# Side-chain swaps in a minibinder against a Chloroflexota enzyme

Target, a maleylpyruvate isomerase family mycothiol-dependent enzyme (possibly one domain of it): MTAKMAEARTRRRITGEETWQIAATEYRRMLEPLRTLGEADWPLPTDCTAWDVRAMLGHLVGAVEGFARPPEMFHQYRAGAKLVRAGRTDGTRPVDGGNAVQVAERADATTSELIARYEVVIPRALRWRRRLRWIPASMDDDGGRFSMRELYDVVLTRDIWIHRVDISRATGRAMILTPP

Starting binder, 94 residues: DEDELYKKMMEFFTQAIKFIENGDKSPAEQEKLLKKPEKLIRLIAKYIKETDDEDDKEDLEEIIEVLEFLLDEAEDYDKELAKFNIKDVLDKIK

Here is the predicted structure of the unmutated complex.
Amino acid sequence: MTAKMAEARTRRRITGEETWQIAATEYRRMLEPLRTLGEADWPLPTDCTAWDVRAMLGHLVGAVEGFARPPEMFHQYRAGAKLVRAGRTDGTRPVDGGNAVQVAERADATTSELIARYEVVIPRALRWRRRLRWIPASMDDDGGRFSMRELYDVVLTRDIWIHRVDISRATGRAMILTPP
Amino acid sequence: DEDELYKKMMEFFTQAIKFIENGDKSPAEQEKLLKKPEKLIRLIAKYIKETDDEDDKEDLEEIIEVLEFLLDEAEDYDKELAKFNIKDVLDKIK
Repeated sequence: MTAKMAEARTRRRITGEETWQIAATEYRRMLEPLRTLGEADWPLPTDCTAWDVRAMLGHLVGAVEGFARPPEMFHQYRAGAKLVRAGRTDGTRPVDGGNAVQVAERADATTSELIARYEVVIPRALRWRRRLRWIPASMDDDGGRFSMRELYDVVLTRDIWIHRVDISRATGRAMILTPP
Repeated sequence: DEDELYKKMMEFFTQAIKFIENGDKSPAEQEKLLKKPEKLIRLIAKYIKETDDEDDKEDLEEIIEVLEFLLDEAEDYDKELAKFNIKDVLDKIK
């Protein structure tokens, strides 16, 4: 069992309402540092070697828009699978395809526009995550394959925190870095 | 009722995820996906007319968009599914 899977199982012991409040808190904690970034920050490389901070923003917004809007979620998976089959991604997993679609399709939007979109969709993302976590299926994400409950209750919230760490390290800006 | 709609939505999303992740599934599995949406479509159409919650309306309309996407995708991937009149299925939701 990977460290990521063991961590996910531990977090499933928290209550359903605590899970919701933690997820909402992590979305708001991401929004705060995004608003502090300036023009010099966006081209800085992150520890996610495929992405500078600007691409990381595209990923963050694309991910939350996918969780907030099921048609976008399925678009990202379908278009991503096509990119992986064509050899146009940096990795070969389904999640690598979805991430590439998120970044590519948001490359022409302004950072201010993307940050505004992120804020607007958070309530819908939480609503759909709460509904879809009960699907008796599994999906790939970074670090392995997860049940929908593991993914939506724990893994997606931890990933917000991880990317806040990535942005803090890339920019040198102080942020709230405690895990949820 | 709302419990039956929710159950049908979860069955639909389960099938949609499996369909997308497995690429070109057998024609029998793709037909199974098409056959199951009729009851879901009827429930959605009913609940869109009955609800006064705009968030619920938008959510239900997005389910219809996913259905339209999957039916078009199935038609693109398999000539056996092209024999079904997918437009007749979609007309039931319009």

The site on the target is mostly helical. It includes a nonpolar surface (P70, P71, M73, F74, Y77, W128, L132, W134, I135, M139, M148) and many arginines (R69, R78, R85, R124, R127, R131, R145). The binder meets it with helices 1 and 4. All structures and binding changes here are computed predictions, not measurements. Each trial makes its swaps on the incumbent, the best design so far, and is compared with it.

Trial 1. I17->F/F69->M is predicted to be beneficial. Binder I17 only grazes target F74 and I135, whereas F17 lies against F74 and Y77 and makes a backbone hydrogen bond to Y77. On helix 4, M69 keeps the contact with target F74 and trades R78 for P71. The pose shifts: binder M10 reaches target M148 and binder L70 reaches F74, while binder F13 loses its hold on F74, L132 and I135. A larger ring filling space beside the target's aromatics is a plausible reason for the gain, but two swaps and a changed pose leave the credit unassigned. Both swaps are carried forward.

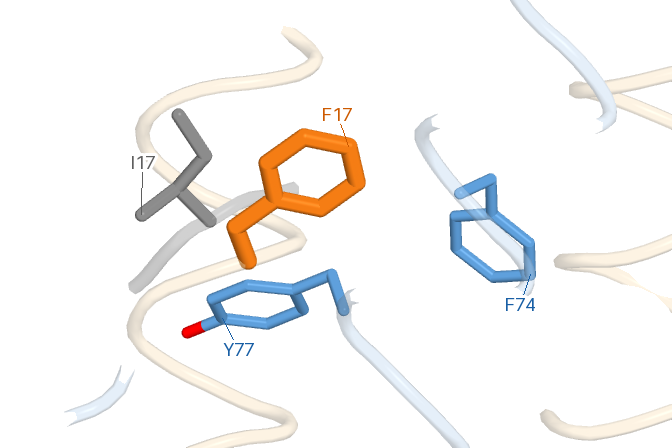
I17->F beside target F74 and Y77, with the old binder laid onto the new pose, the old side chain in gray, the new one in orange and target residues in blue. In every panel, a dashed line is a polar contact in that particular model; some don't hold up in repeat predictions, and the text doesn't count them.

Trial 2. D59->A/E62->R scores far below the incumbent. Binder D59 forms salt bridges with target R124, R127 and R131 and rests against W128, while binder E62 pairs with R69 and R124. The variant cannot be placed reliably on the target, so its contacts are unknown. Removing both carboxylates and putting a positive charge among arginines probably turns attraction into repulsion. Neither swap is kept.

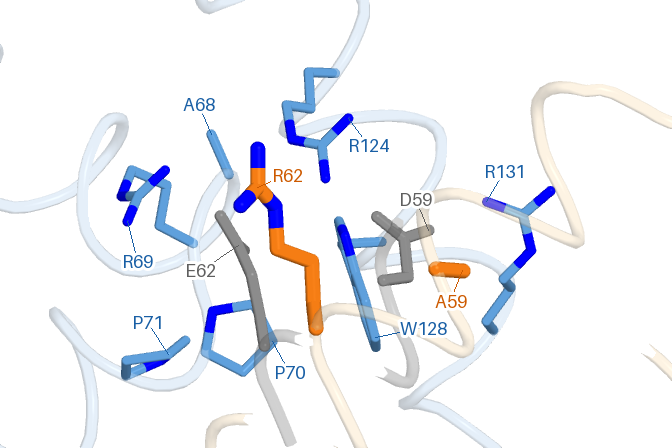
E62->R and D59->A, with target R69, P71, R124, W128 and R131.

Trial 3. D3->I/E62->W is predicted to impair binding severely. Binder position 3 is peripheral: D3 brushes target I135, and I3 makes no lasting contact. W62 spreads over target R69, P70, P71 and R124, but cannot form the glutamate's salt bridges. The likely reading is that added surface contact does not replace charge pairing here, although the swap at position 3 may contribute. The incumbent stands.

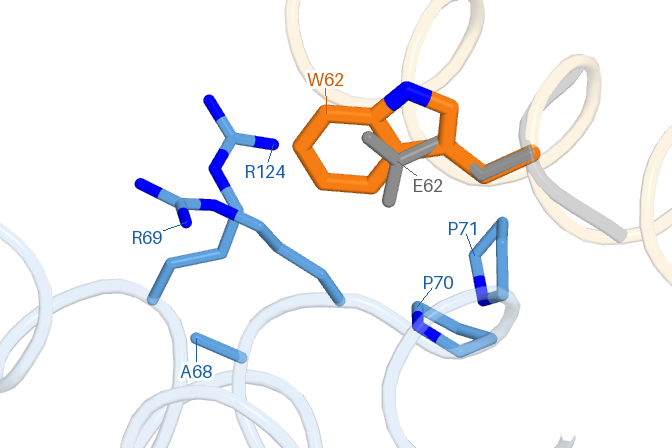
E62->W, with target R69, P70, P71 and R124.

Trial 4. F17->V, on its own, is predicted to be strongly deleterious. Binder V17 still touches target Y77, but the F74 contact and the backbone hydrogen bond are gone. Binder M10 also loses target M148. A short, branched side chain apparently cannot span the space the ring fills. This supports the value of phenylalanine at position 17, and F17 stays.

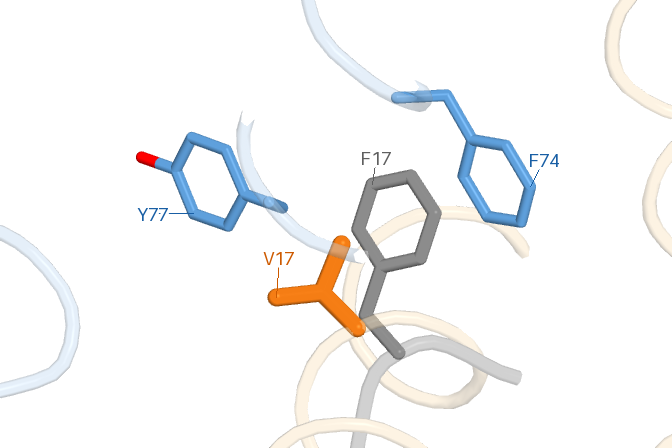
F17->V, with target F74 and Y77.

Trial 5. E62->Q/K87->E scores below the incumbent. Binder position 87, on helix 5, has no stable contact with the target as either residue. Q62 sits against target R69, P70 and P71 and hydrogen-bonds to R124 and W128, but the salt bridges to R69 and R124 are lost. Glutamine is nearly the shape of glutamate, so the missing charge is the natural suspect, though an indirect effect from position 87 cannot be excluded. Both swaps are dropped.

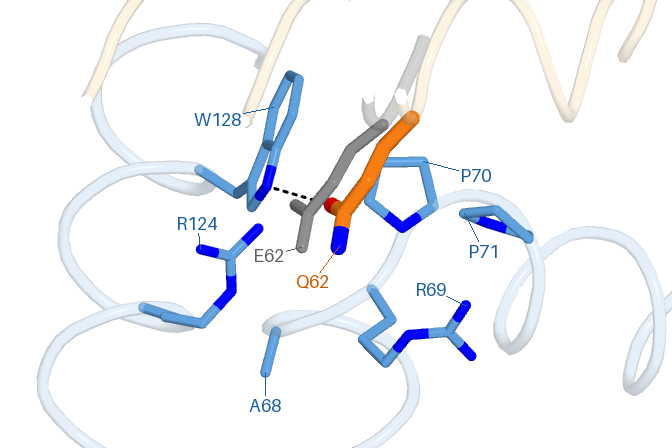
E62->Q, with the old binder laid onto the new pose, beside target R69, P70, P71, R124 and W128.

Trial 6. With D59->G/M69->N, the variant scores far below the incumbent. No trustworthy pose emerges. The swaps remove the binder carboxylate that pairs with target R124, R127 and R131, and put a polar amide where methionine covers target P71 and F74. Glycine may also weaken helix 4. Both variants that lose D59 lack a reliable pose, which suggests an anchoring role, but each carries a second swap. The incumbent is unchanged.

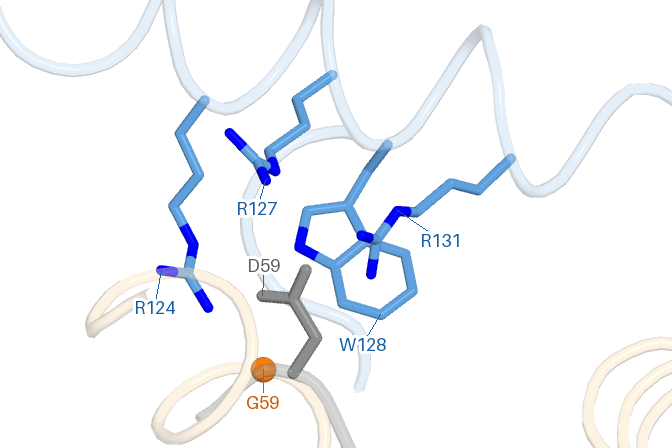
D59->G, with target R124, R127, W128 and R131.

Trial 7. T14->G is predicted to improve binding. Binder T14 has no consistent target contact, and G14 only skims I135 and A137. The larger changes are nearby: binder F13 regains target F74 and L132, and binder M10 meets W134. Contacts from binder Y6 to I135 and from M10 to M148 are lost, as is the backbone hydrogen bond of F17. Removing the side chain may let helix 1 settle closer to the target loop around I135, outweighing glycine's usual cost in a helix. G14 joins the incumbent.

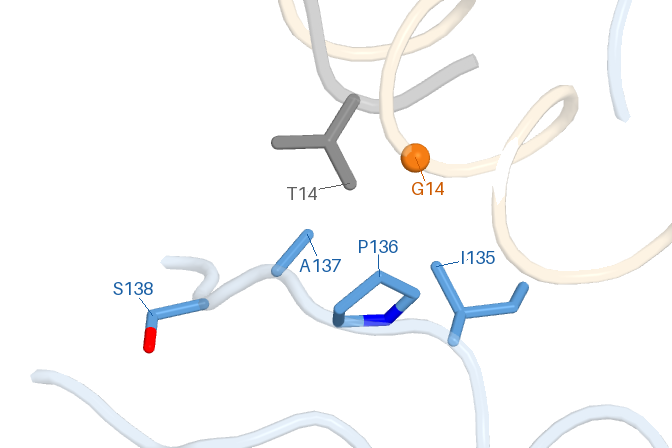
T14->G, with target I135, P136, A137 and S138.

Trial 8. I20->M is predicted to be deleterious. Binder I20 lies against target Y77 and R78, with a backbone hydrogen bond to R85. M20 keeps Y77 but turns to F74, while binder F13, A16 and F17 all lose their contact with F74. The longer side chain seems to compete with its neighbours for that ring, and new contacts from binder Y6, M10 and F13 do not appear to compensate. I20 is retained.

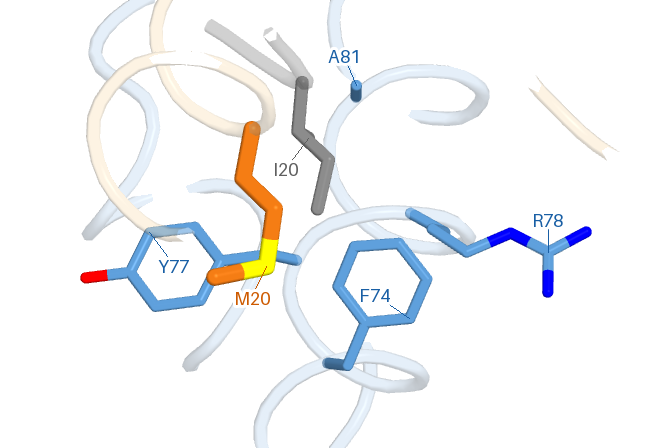
I20->M, with target F74, Y77, R78 and A81.

Trial 9. F17->L/I20->S is predicted to impair binding. In the incumbent, binder F17 nestles among target M73, F74, Y77, I135, M139 and M148; L17 reaches only Y77. Small, polar S20 makes just glancing contact with target Y77, R78 and A81. Both swaps take nonpolar bulk from the same face of helix 1. Their shares cannot be separated, but the result agrees with trial 4, and neither is adopted.

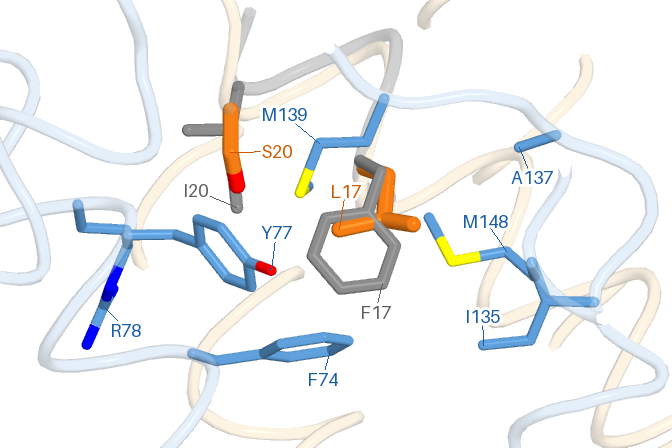
F17->L and I20->S, with target F74, Y77, R78, I135, M139 and M148.

Trial 10. F13->L/G14->S scores below the incumbent. Binder F13 now contacts target P70, M73, F74, L132 and I135, whereas L13 holds no persistent contact at all. S14 loses the light touch that glycine has on target I135 and A137. Leucine may be too short to fill the hollow, serine may push the helix away, or both. F13 and G14 remain.

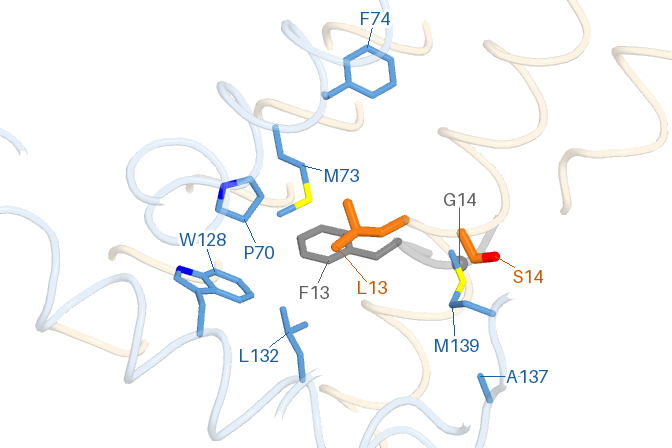
F13->L and G14->S, with target P70, M73, F74, L132, A137 and M139.

Trial 11. The single swap F13->I is predicted to be deleterious. Binder I13 keeps only target I135. Binder M9 also loses target W128, and binder F17 loses F74. With no second swap involved, this suggests that nonpolar character alone is insufficient at position 13, and that the ring's reach and flat shape matter. The incumbent stands.

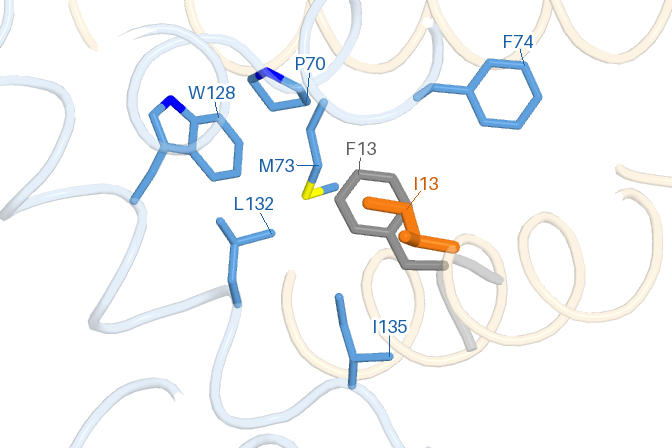
F13->I, with target P70, M73, F74, W128, L132 and I135.

Trial 12. E62->G/V66->L is predicted to impair binding greatly. Binder G62 forms no salt bridges and scarcely reaches target P71, and binder E58 loses its own pairing with R69. L66 keeps target P71 and F74 but, despite its size, loses P70. Lost charge, a more flexible helix and a poorer fit over the prolines could all contribute. A new salt bridge from binder D55 to target R127 does not rescue the variant, which is set aside.

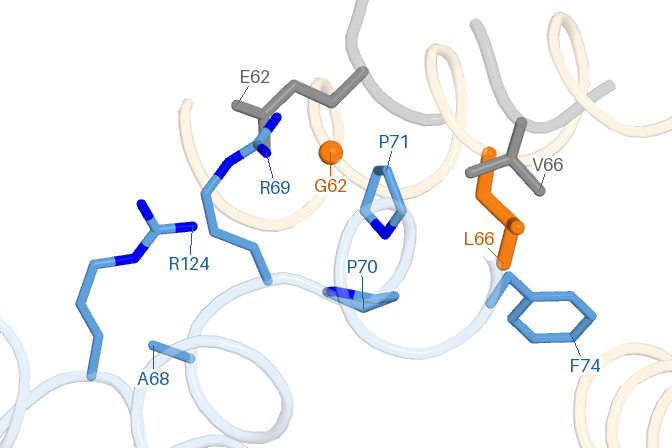
V66->L and E62->G, with target R69, P70, P71, F74 and R124.

Trial 13. F13->V/G23->W scores far below the incumbent. Like isoleucine before it, binder V13 retains only target I135, and binder M9 again loses W128. W23, in a binder loop, leans on target R85, which G23 only brushes. The emptied hollow at position 13 fits the earlier results, but replacing a loop glycine with a bulky residue may add its own cost. Neither swap is kept.

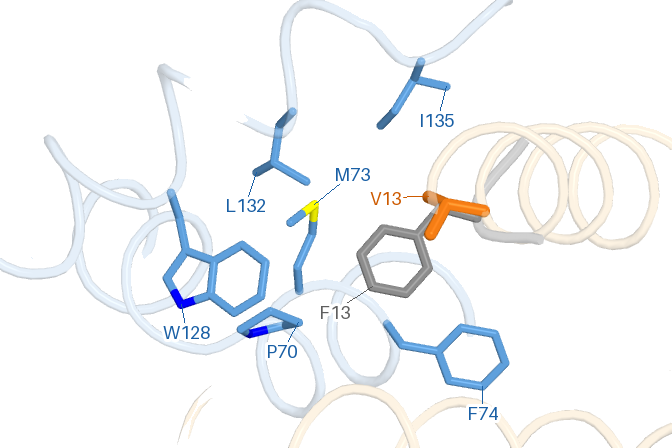
F13->V, with target P70, M73, F74, W128, L132 and I135.

Trial 14. M10->Y/E65->R is predicted to improve binding. Binder Y10 keeps the contacts with target W134 and I135 and exchanges L132 for R131; an aromatic ring can sit well against both tryptophan and arginine. Binder R65 touches target P71 just as E65 does, so its contacts offer no explanation. The gain comes despite the loss of salt bridges from binder D56 to target R131 and from binder E62 to R69. Neither swap is tested alone, and both enter the incumbent.

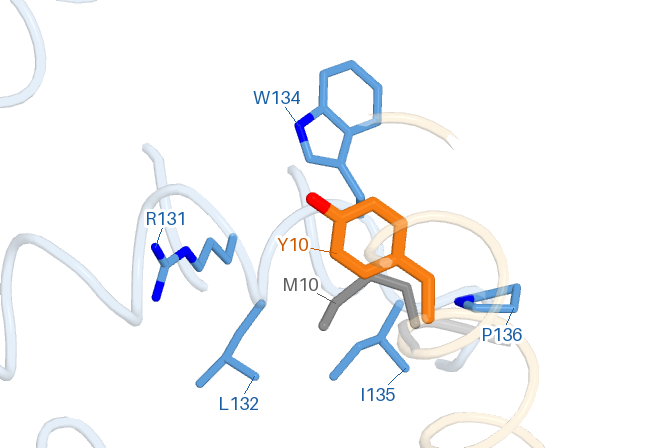
M10->Y, with target R131, L132, W134, I135 and P136.

Trial 15. E21->Q/D55->Q is predicted to be strongly deleterious. Binder E21 forms a salt bridge with target R145 and both touches and hydrogen-bonds to Y77. Q21 gives these up for a hydrogen bond to the backbone of target S138. Q55 gains a hydrogen bond to target R127, which D55 hardly reaches. Elsewhere, binder M9, Y10 and E73 lose contacts with target W128, R131 and R78, respectively. The lost R145 pairing is the most visible candidate, though both swaps remove negative charge near arginines. Both are rejected.

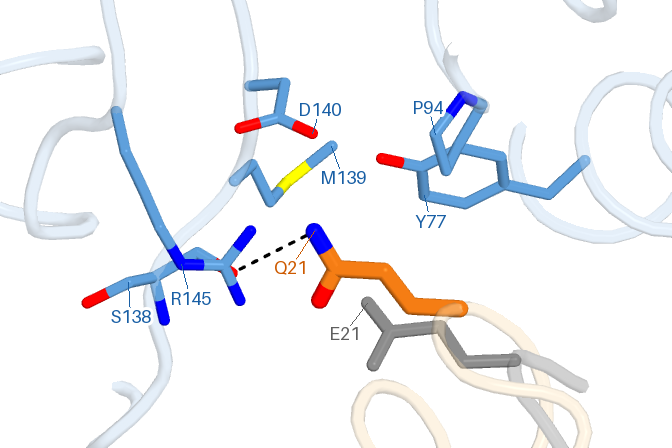
E21->Q, with target Y77, S138, M139 and R145.

The best design is the one from trial 14, carrying M10->Y/T14->G/I17->F/E65->R/F69->M. It scores far above the start, and its interface is predicted with confidence.

Final binder: DEDELYKKMYEFFGQAFKFIENGDKSPAEQEKLLKKPEKLIRLIAKYIKETDDEDDKEDLEEIIRVLEMLLDEAEDYDKELAKFNIKDVLDKIK

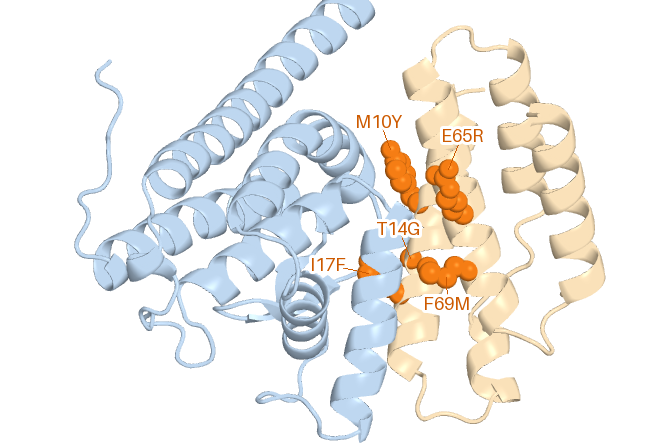
The final complex, with the target in pale blue, the binder in pale orange and side chains that differ from the start as orange spheres.

For this target, the predictions favor an aromatic face on binder helix 1. F13 fills the space among target P70, F74, L132 and I135, and F17 sits among M73, F74, Y77, M139 and M148. Single swaps support both rings, as well as glycine over threonine at position 14 and isoleucine over methionine at position 20. Y10, against target R131, W134 and I135, is favored only as part of a pair.

The predictions also favor carboxylates facing the target's arginines: binder D59 at R124, R127 and R131, binder E62 at R124, and binder E21 at R145. That evidence comes from paired swaps, but it is consistent. Binder E58 and E73 add untested salt bridges to target R124 and R78, while binder V66 and M69 cover the nonpolar patch around target P71 and F74. The changes to avoid are smaller aliphatic residues at binder positions 13 and 17, a longer side chain at 20, and loss of negative charge at 21, 59 or 62.